# Nanobody variants against a helical site on a DUF1772 protein

A histidine on one helix of the target, a DUF1772-domain-containing protein from Dothideomycetidae, marked the place where two loops of a designed nanobody met. All structures and outcomes described here were computed, and none was tested by experiment.

Target sequence: MDSTRISQLLAIPGAFFLGSYNATFSQNVMPHLYSLSPSEVTPIFEKIYHRGAATILPIASIAIAANGYLSYESDTTKRRLYGTAAVLMVATLPLTQIVMGPGINRLIEISKDASLRSKTGTEAEVVKLLKSWVTFNSLRASLHLTAGMLSLYAALS

Starting nanobody: EVQLVESGGGLVQPGGSLRLSCAASGRAFRVYAMAWYRQAPGKGRELVAGISAFGITNYADSVKGRFTISRDNAKNTLYLQMNSLRPEDTAVYYCAAILAWYFGPPLGPDSKSFYWGQGTLVTVSS

Residues were numbered sequentially along each chain, without an antibody numbering scheme. The histidine, target H50, was contacted by both CDR1 and CDR3. CDR2 reached target L93, and CDR3 extended across target Q97, N105 and K112. Each mutant was made from the best design so far, called the working design, and compared with it.

## 1. R27Y and F103G

In CDR1, R27 formed a salt bridge with target E46 and hydrogen-bonded to H50. In CDR3, F103 rested against target P94 and Q97. Predicted binding was far weaker for the mutant, which could not be placed reliably. Losing either the charge or the ring could have been responsible.

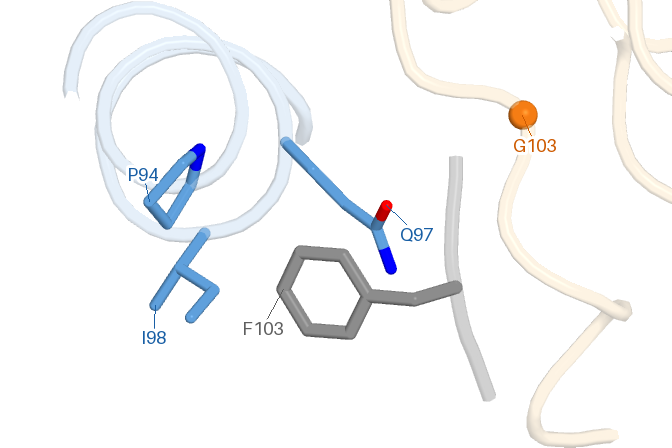
F103G laid onto the earlier pose near target P94, Q97 and I98, with the old side chain gray, the new residue orange and the target blue. Each close-up shows one of several predicted models, with close polar atoms joined by dashes; a bond that most other predictions lack is treated as absent in the text.

## 2. F54V and W101Y

F54 in CDR2 lay against target L93, and W101 in CDR3 against target Q97. The calculation strongly disfavored this pair. V54 made no lasting contact, Y101 only grazed target Q97 and N105, and binder F103 lost its packing against Q97. The smaller side chains probably left the interface underfilled.

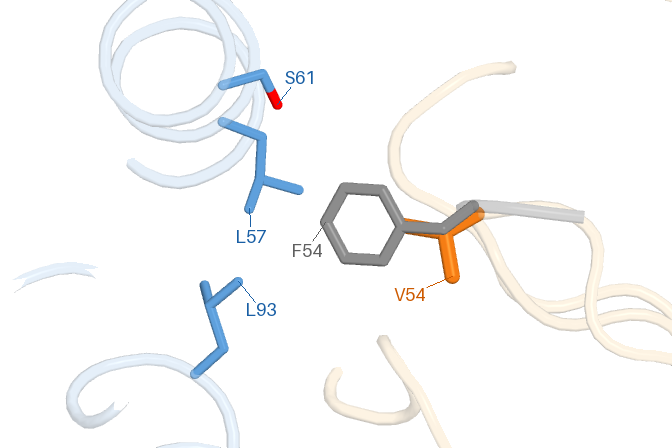
F54V beside target L57, S61 and L93.

## 3. Y32T and F114Q

Y32 in CDR1 leaned on target H50 and hydrogen-bonded to it, while the backbone of F114 in CDR3 bonded to target K112. The mutant came out far behind in the prediction, with no dependable binding mode. Threonine may have been too short to reach the histidine, although neither mutation was tested alone.

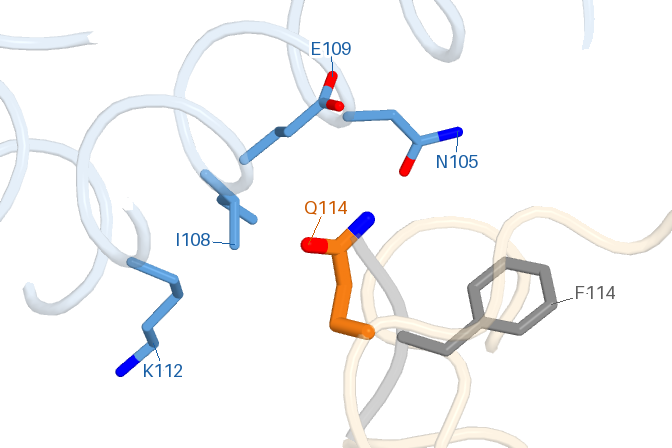
F114Q with target N105, I108, E109 and K112.

## 4. R30Y and I56F

Neither R30 in CDR1 nor I56 in CDR2 touched the target consistently. These mutations were expected to enhance affinity, and both entered the working design. Y30 covered target A54 and P58 and hydrogen-bonded to the A54 backbone, whereas F56 stayed clear. The tyrosine was thus the likelier contributor. The gain came even though binder R27 lost its salt bridge.

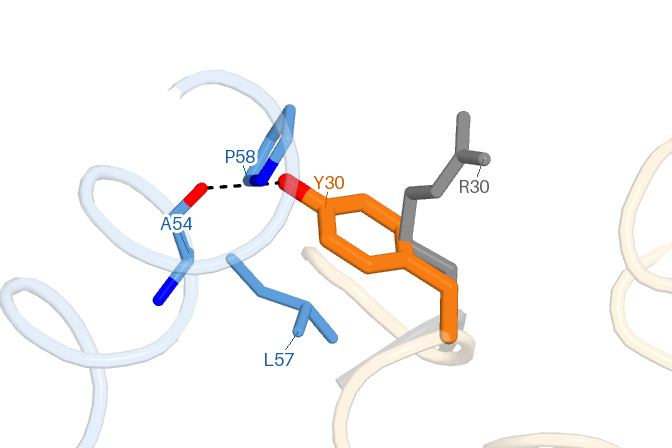
R30Y near target A54, L57 and P58.

## 5. Y102N and Y115F

Within CDR3, Y102 sat against target L57, L93 and T96, and Y115 hydrogen-bonded to target E46. The pair was predicted to diminish binding greatly. The nanobody shifted, and both new residues made only glancing contacts. Asparagine presumably covered the leucines poorly, and phenylalanine lacked the hydroxyl for the bond to E46.

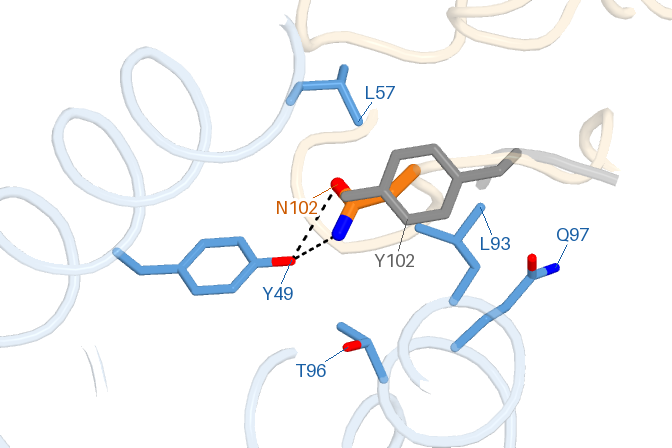
Y102N among target Y49, L57, L93, T96 and Q97.

## 6. V31N and K112H

V31 in CDR1 touched target A53 and A54, while the binder's K112 in CDR3 formed a salt bridge with target E109. Predicted binding was much weaker, and no trustworthy arrangement emerged. A polar amide facing two alanines and the loss of a positive charge were both plausible causes.

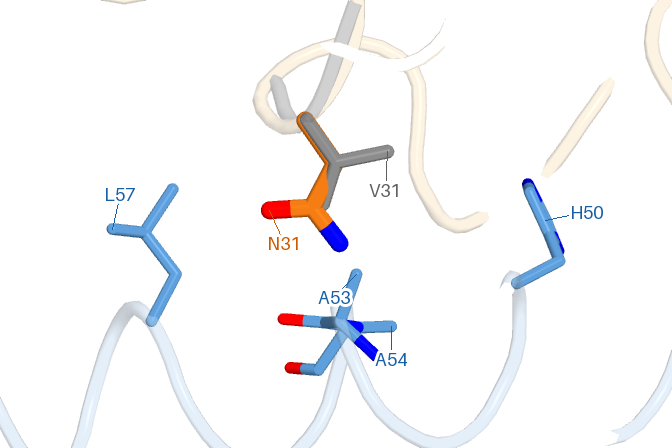
V31N superimposed on the earlier pose, with target H50, A53, A54 and L57.

## 7. R27H and F103Y

Binder R27 now lay near the similarly charged target R51, and F103 contacted target L93 and Q97. The mutant came out behind in the prediction. H27 made a backbone hydrogen bond with target H50, while Y103 kept the backbone bond to Q97 but left L93. Binder F114 also lost its packing, so reduced nonpolar contact may have outweighed the new bonds.

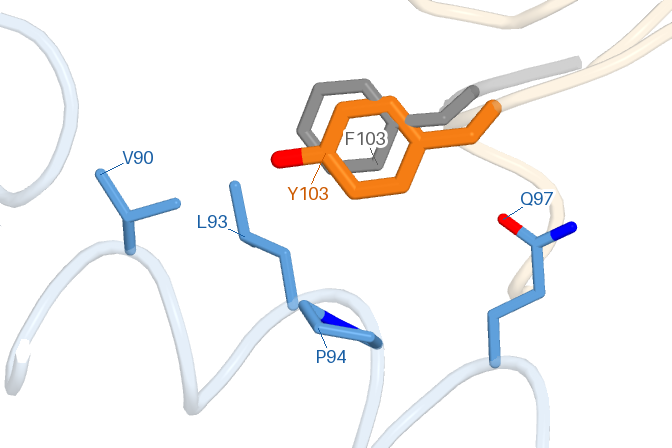
F103Y alongside target V90, L93, P94 and Q97.

## 8. A28P

A28 in CDR1 rested on target A54. This single mutation was predicted to boost binding and was carried forward. P28 kept that contact, binder R27 regained its salt bridge with target E46, and binder S113 hydrogen-bonded to target N105. Because proline restricts the backbone, it may have held CDR1 in a shape suited to the helix.

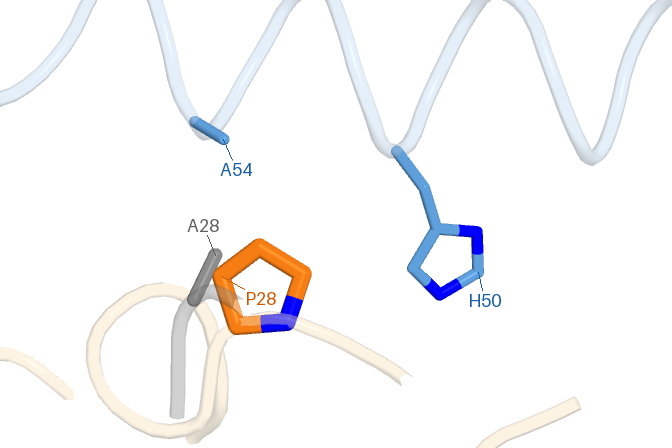
A28P next to target H50 and A54.

## 9. R27Y and L99G

Binder R27 engaged target E46 and H50, and L99 in CDR3 nestled among target Y49, H50 and I108. The mutations were expected to reduce affinity. Y27 merely brushed H50, as G99 did Y49, and binder F54, W101 and Y102 each lost packing. The missing salt bridge and the space vacated by leucine could both have contributed.

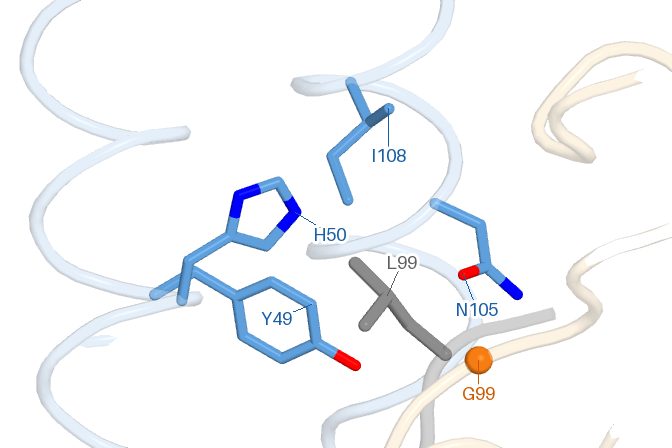
L99G with target Y49, H50, N105 and I108.

## 10. V31I and A53I

Binder V31 touched target A53, A54 and L57, whereas the binder's own A53, in CDR2, had no stable partner. The calculation favored this mutant, and it became the working design. I31 kept both target alanines and exchanged L57 for H50, I53 just reached target L57, and binder R27 gained a hydrogen bond to H50. Added nonpolar bulk at either position may have improved the fit.

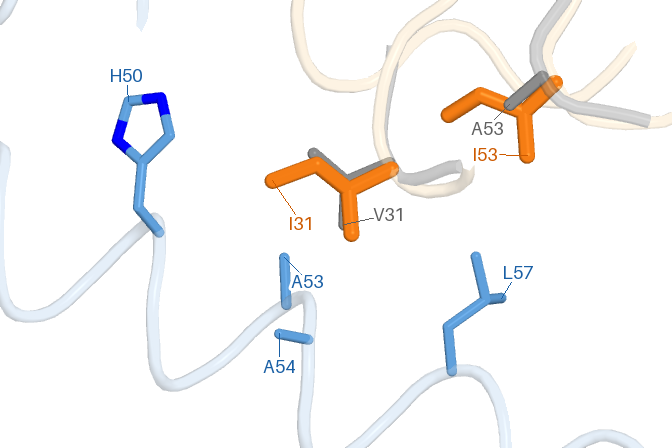
V31I and A53I facing target H50, A53, A54 and L57.

## 11. I31V and W101N

Binder I31 lay against target H50, A53 and A54, and W101 against target Q97. Predicted binding was essentially unchanged, and the working design was retained. V31 touched only the alanines, and N101 scarcely met Q97. Unless opposing effects cancelled, neither the extra methyl group nor the tryptophan ring appeared essential here.

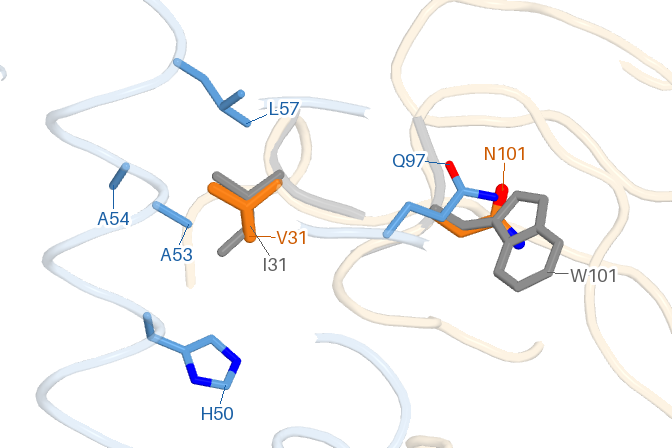
I31V and W101N with target H50, A53, A54, L57 and Q97.

## 12. A100H and S113H

In CDR3, the A100 backbone bonded to target Y49, while S113 contacted target N105, I108 and K112. The mutant came out about level in the prediction and was not adopted. H100 hydrogen-bonded to target Y49 and N105 and pressed against Y49, T96, G101 and I104, while H113 retained N105 and I108. Losing the bond to target K112, and binder L99's contact with I108, may have offset the gains.

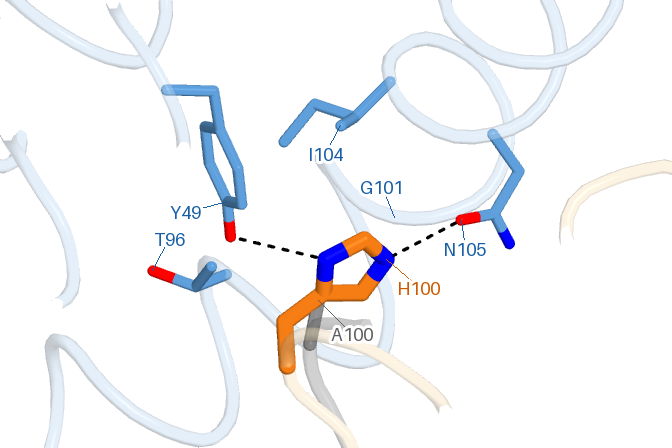
A100H among target Y49, T96, G101, I104 and N105.

## 13. Y30I and D110S

Binder Y30 covered target A54 and P58, and D110 in CDR3 sat near another acid, target E109. The calculation disfavored the pair. I30 retained only P58, and S110 had no lasting contact. Any relief of charge repulsion was probably outweighed by losing the tyrosine's packing and hydrogen bond at A54.

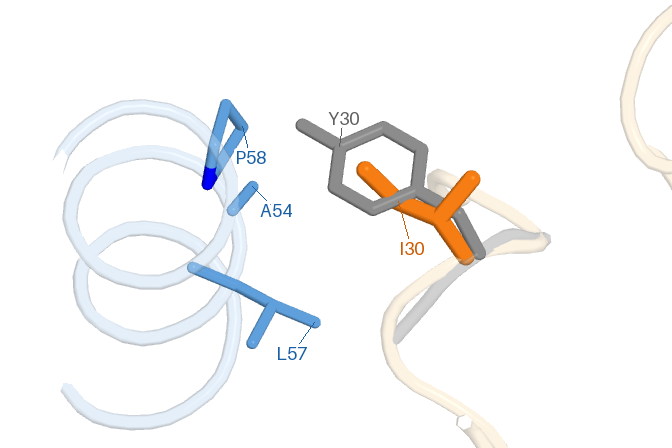
Y30I beside target A54, L57 and P58.

## 14. I31T

Binder I31, which contacted target H50, A53 and A54, was mutated alone. Threonine was predicted to diminish binding. It touched target A53, A54 and L57, as valine once had. Since the similarly shaped valine had been tolerated in mutant 11, the polar hydroxyl was a likelier cause than the smaller size.

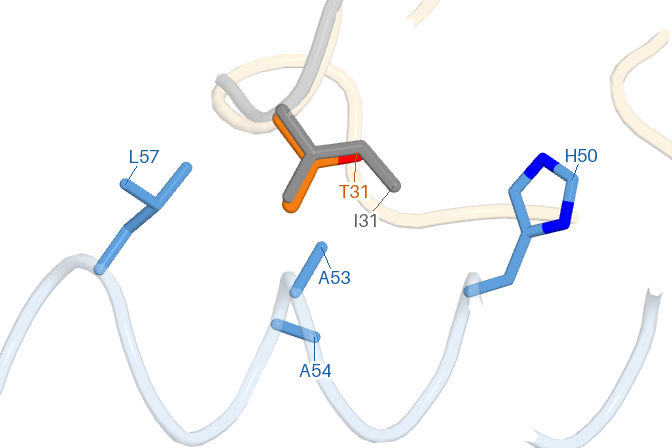
I31T near target H50, A53, A54 and L57.

## 15. R27S and Y30I

In CDR1, R27 held target E46 and H50, and Y30 held target A54 and P58. Predicted binding was weaker. S27 hardly reached H50, and I30 again kept only P58. Both replacements seemed unable to supply the original polar interactions, though their separate costs were unresolved.

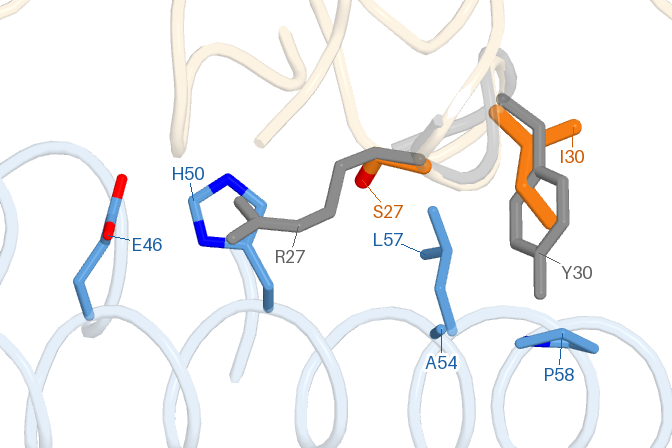
Y30I and R27S with target E46, H50, A54, L57 and P58.

## 16. Y30L and F114E

Binder Y30 hydrogen-bonded to the backbone of target A54, and F114 made a backbone bond with target K112. The mutations were expected to reduce affinity sharply, and the modelled complex was too uncertain to interpret. Leucine lacked the bonding hydroxyl, and glutamate may have been repelled by target E109.

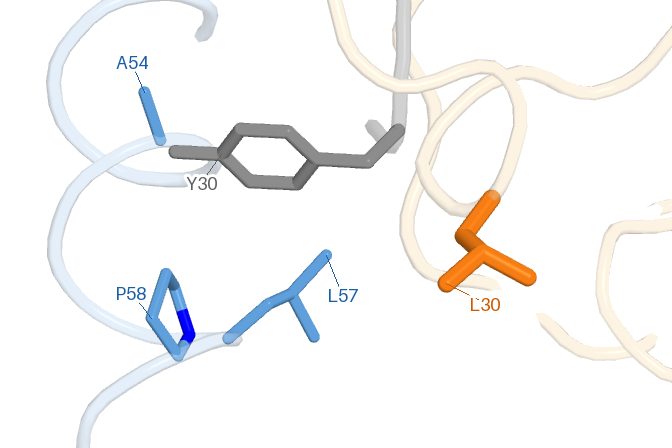
Y30L alongside target A54, L57 and P58.

## 17. P28T and Y102E

Binder P28 touched target A54, and Y102 lay across target L57, L93 and T96. The mutant fell behind in the prediction. T28 hydrogen-bonded to target H50, and E102 kept the tyrosine's partners while adding bonds to target Y49 and T96, but binder R27 lost both E46 and H50. A looser CDR1, or a charge placed beside leucines, may have cost more than the new bonds returned.

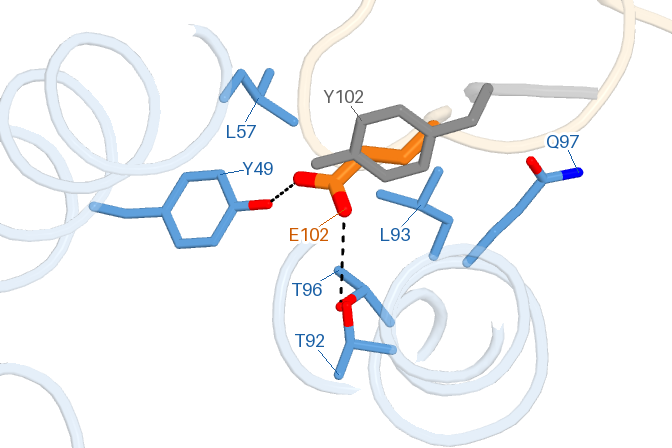
Y102E among target Y49, L57, T92, L93, T96 and Q97.

## The final design and the preferences of the site

Mutant 10 was the best overall, carrying A28P, R30Y, V31I, A53I and I56F. Its interface was modelled with confidence, and its predicted binding was far stronger than that of the starting nanobody.

Final sequence: EVQLVESGGGLVQPGGSLRLSCAASGRPFYIYAMAWYRQAPGKGRELVAGISIFGFTNYADSVKGRFTISRDNAKNTLYLQMNSLRPEDTAVYYCAAILAWYFGPPLGPDSKSFYWGQGTLVTVSS

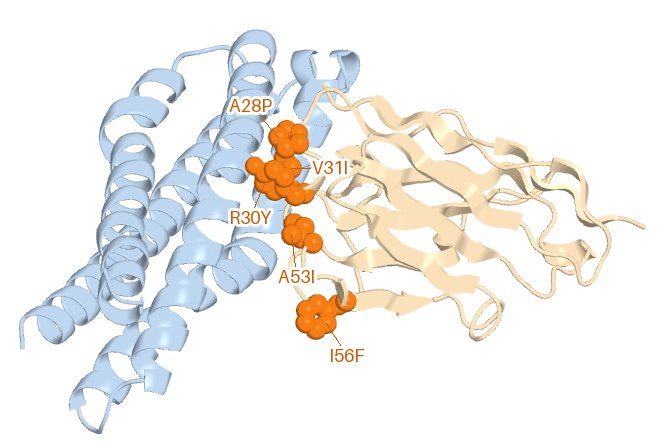
The final complex, with the target pale blue, the binder pale orange and side chains that differ from the start as orange spheres.

In CDR1, the predictions favored a close fit to the helix bearing target H50: arginine at 27 for target E46, proline at 28, tyrosine at 30 for both packing and a hydrogen bond, nonpolar isoleucine or valine at 31, and tyrosine at 32 against the histidine. Elsewhere they favored keeping binder F54, Y102 and F103 as aromatic cover around target L93, with binder L99 between target Y49 and I108, F114 beside target K112, and Y115 bonded to target E46. Most of these preferences were inferred from paired mutations, since only positions 28 and 31 were varied alone.

Binder positions 100, 101 and 113 tolerated some change. The calculation generally disfavored polar residues at 31, glycine in place of large packing residues, and amides or acids at 102 and 114. Extra hydrogen bonds did not by themselves improve predicted binding when established contacts were lost in exchange.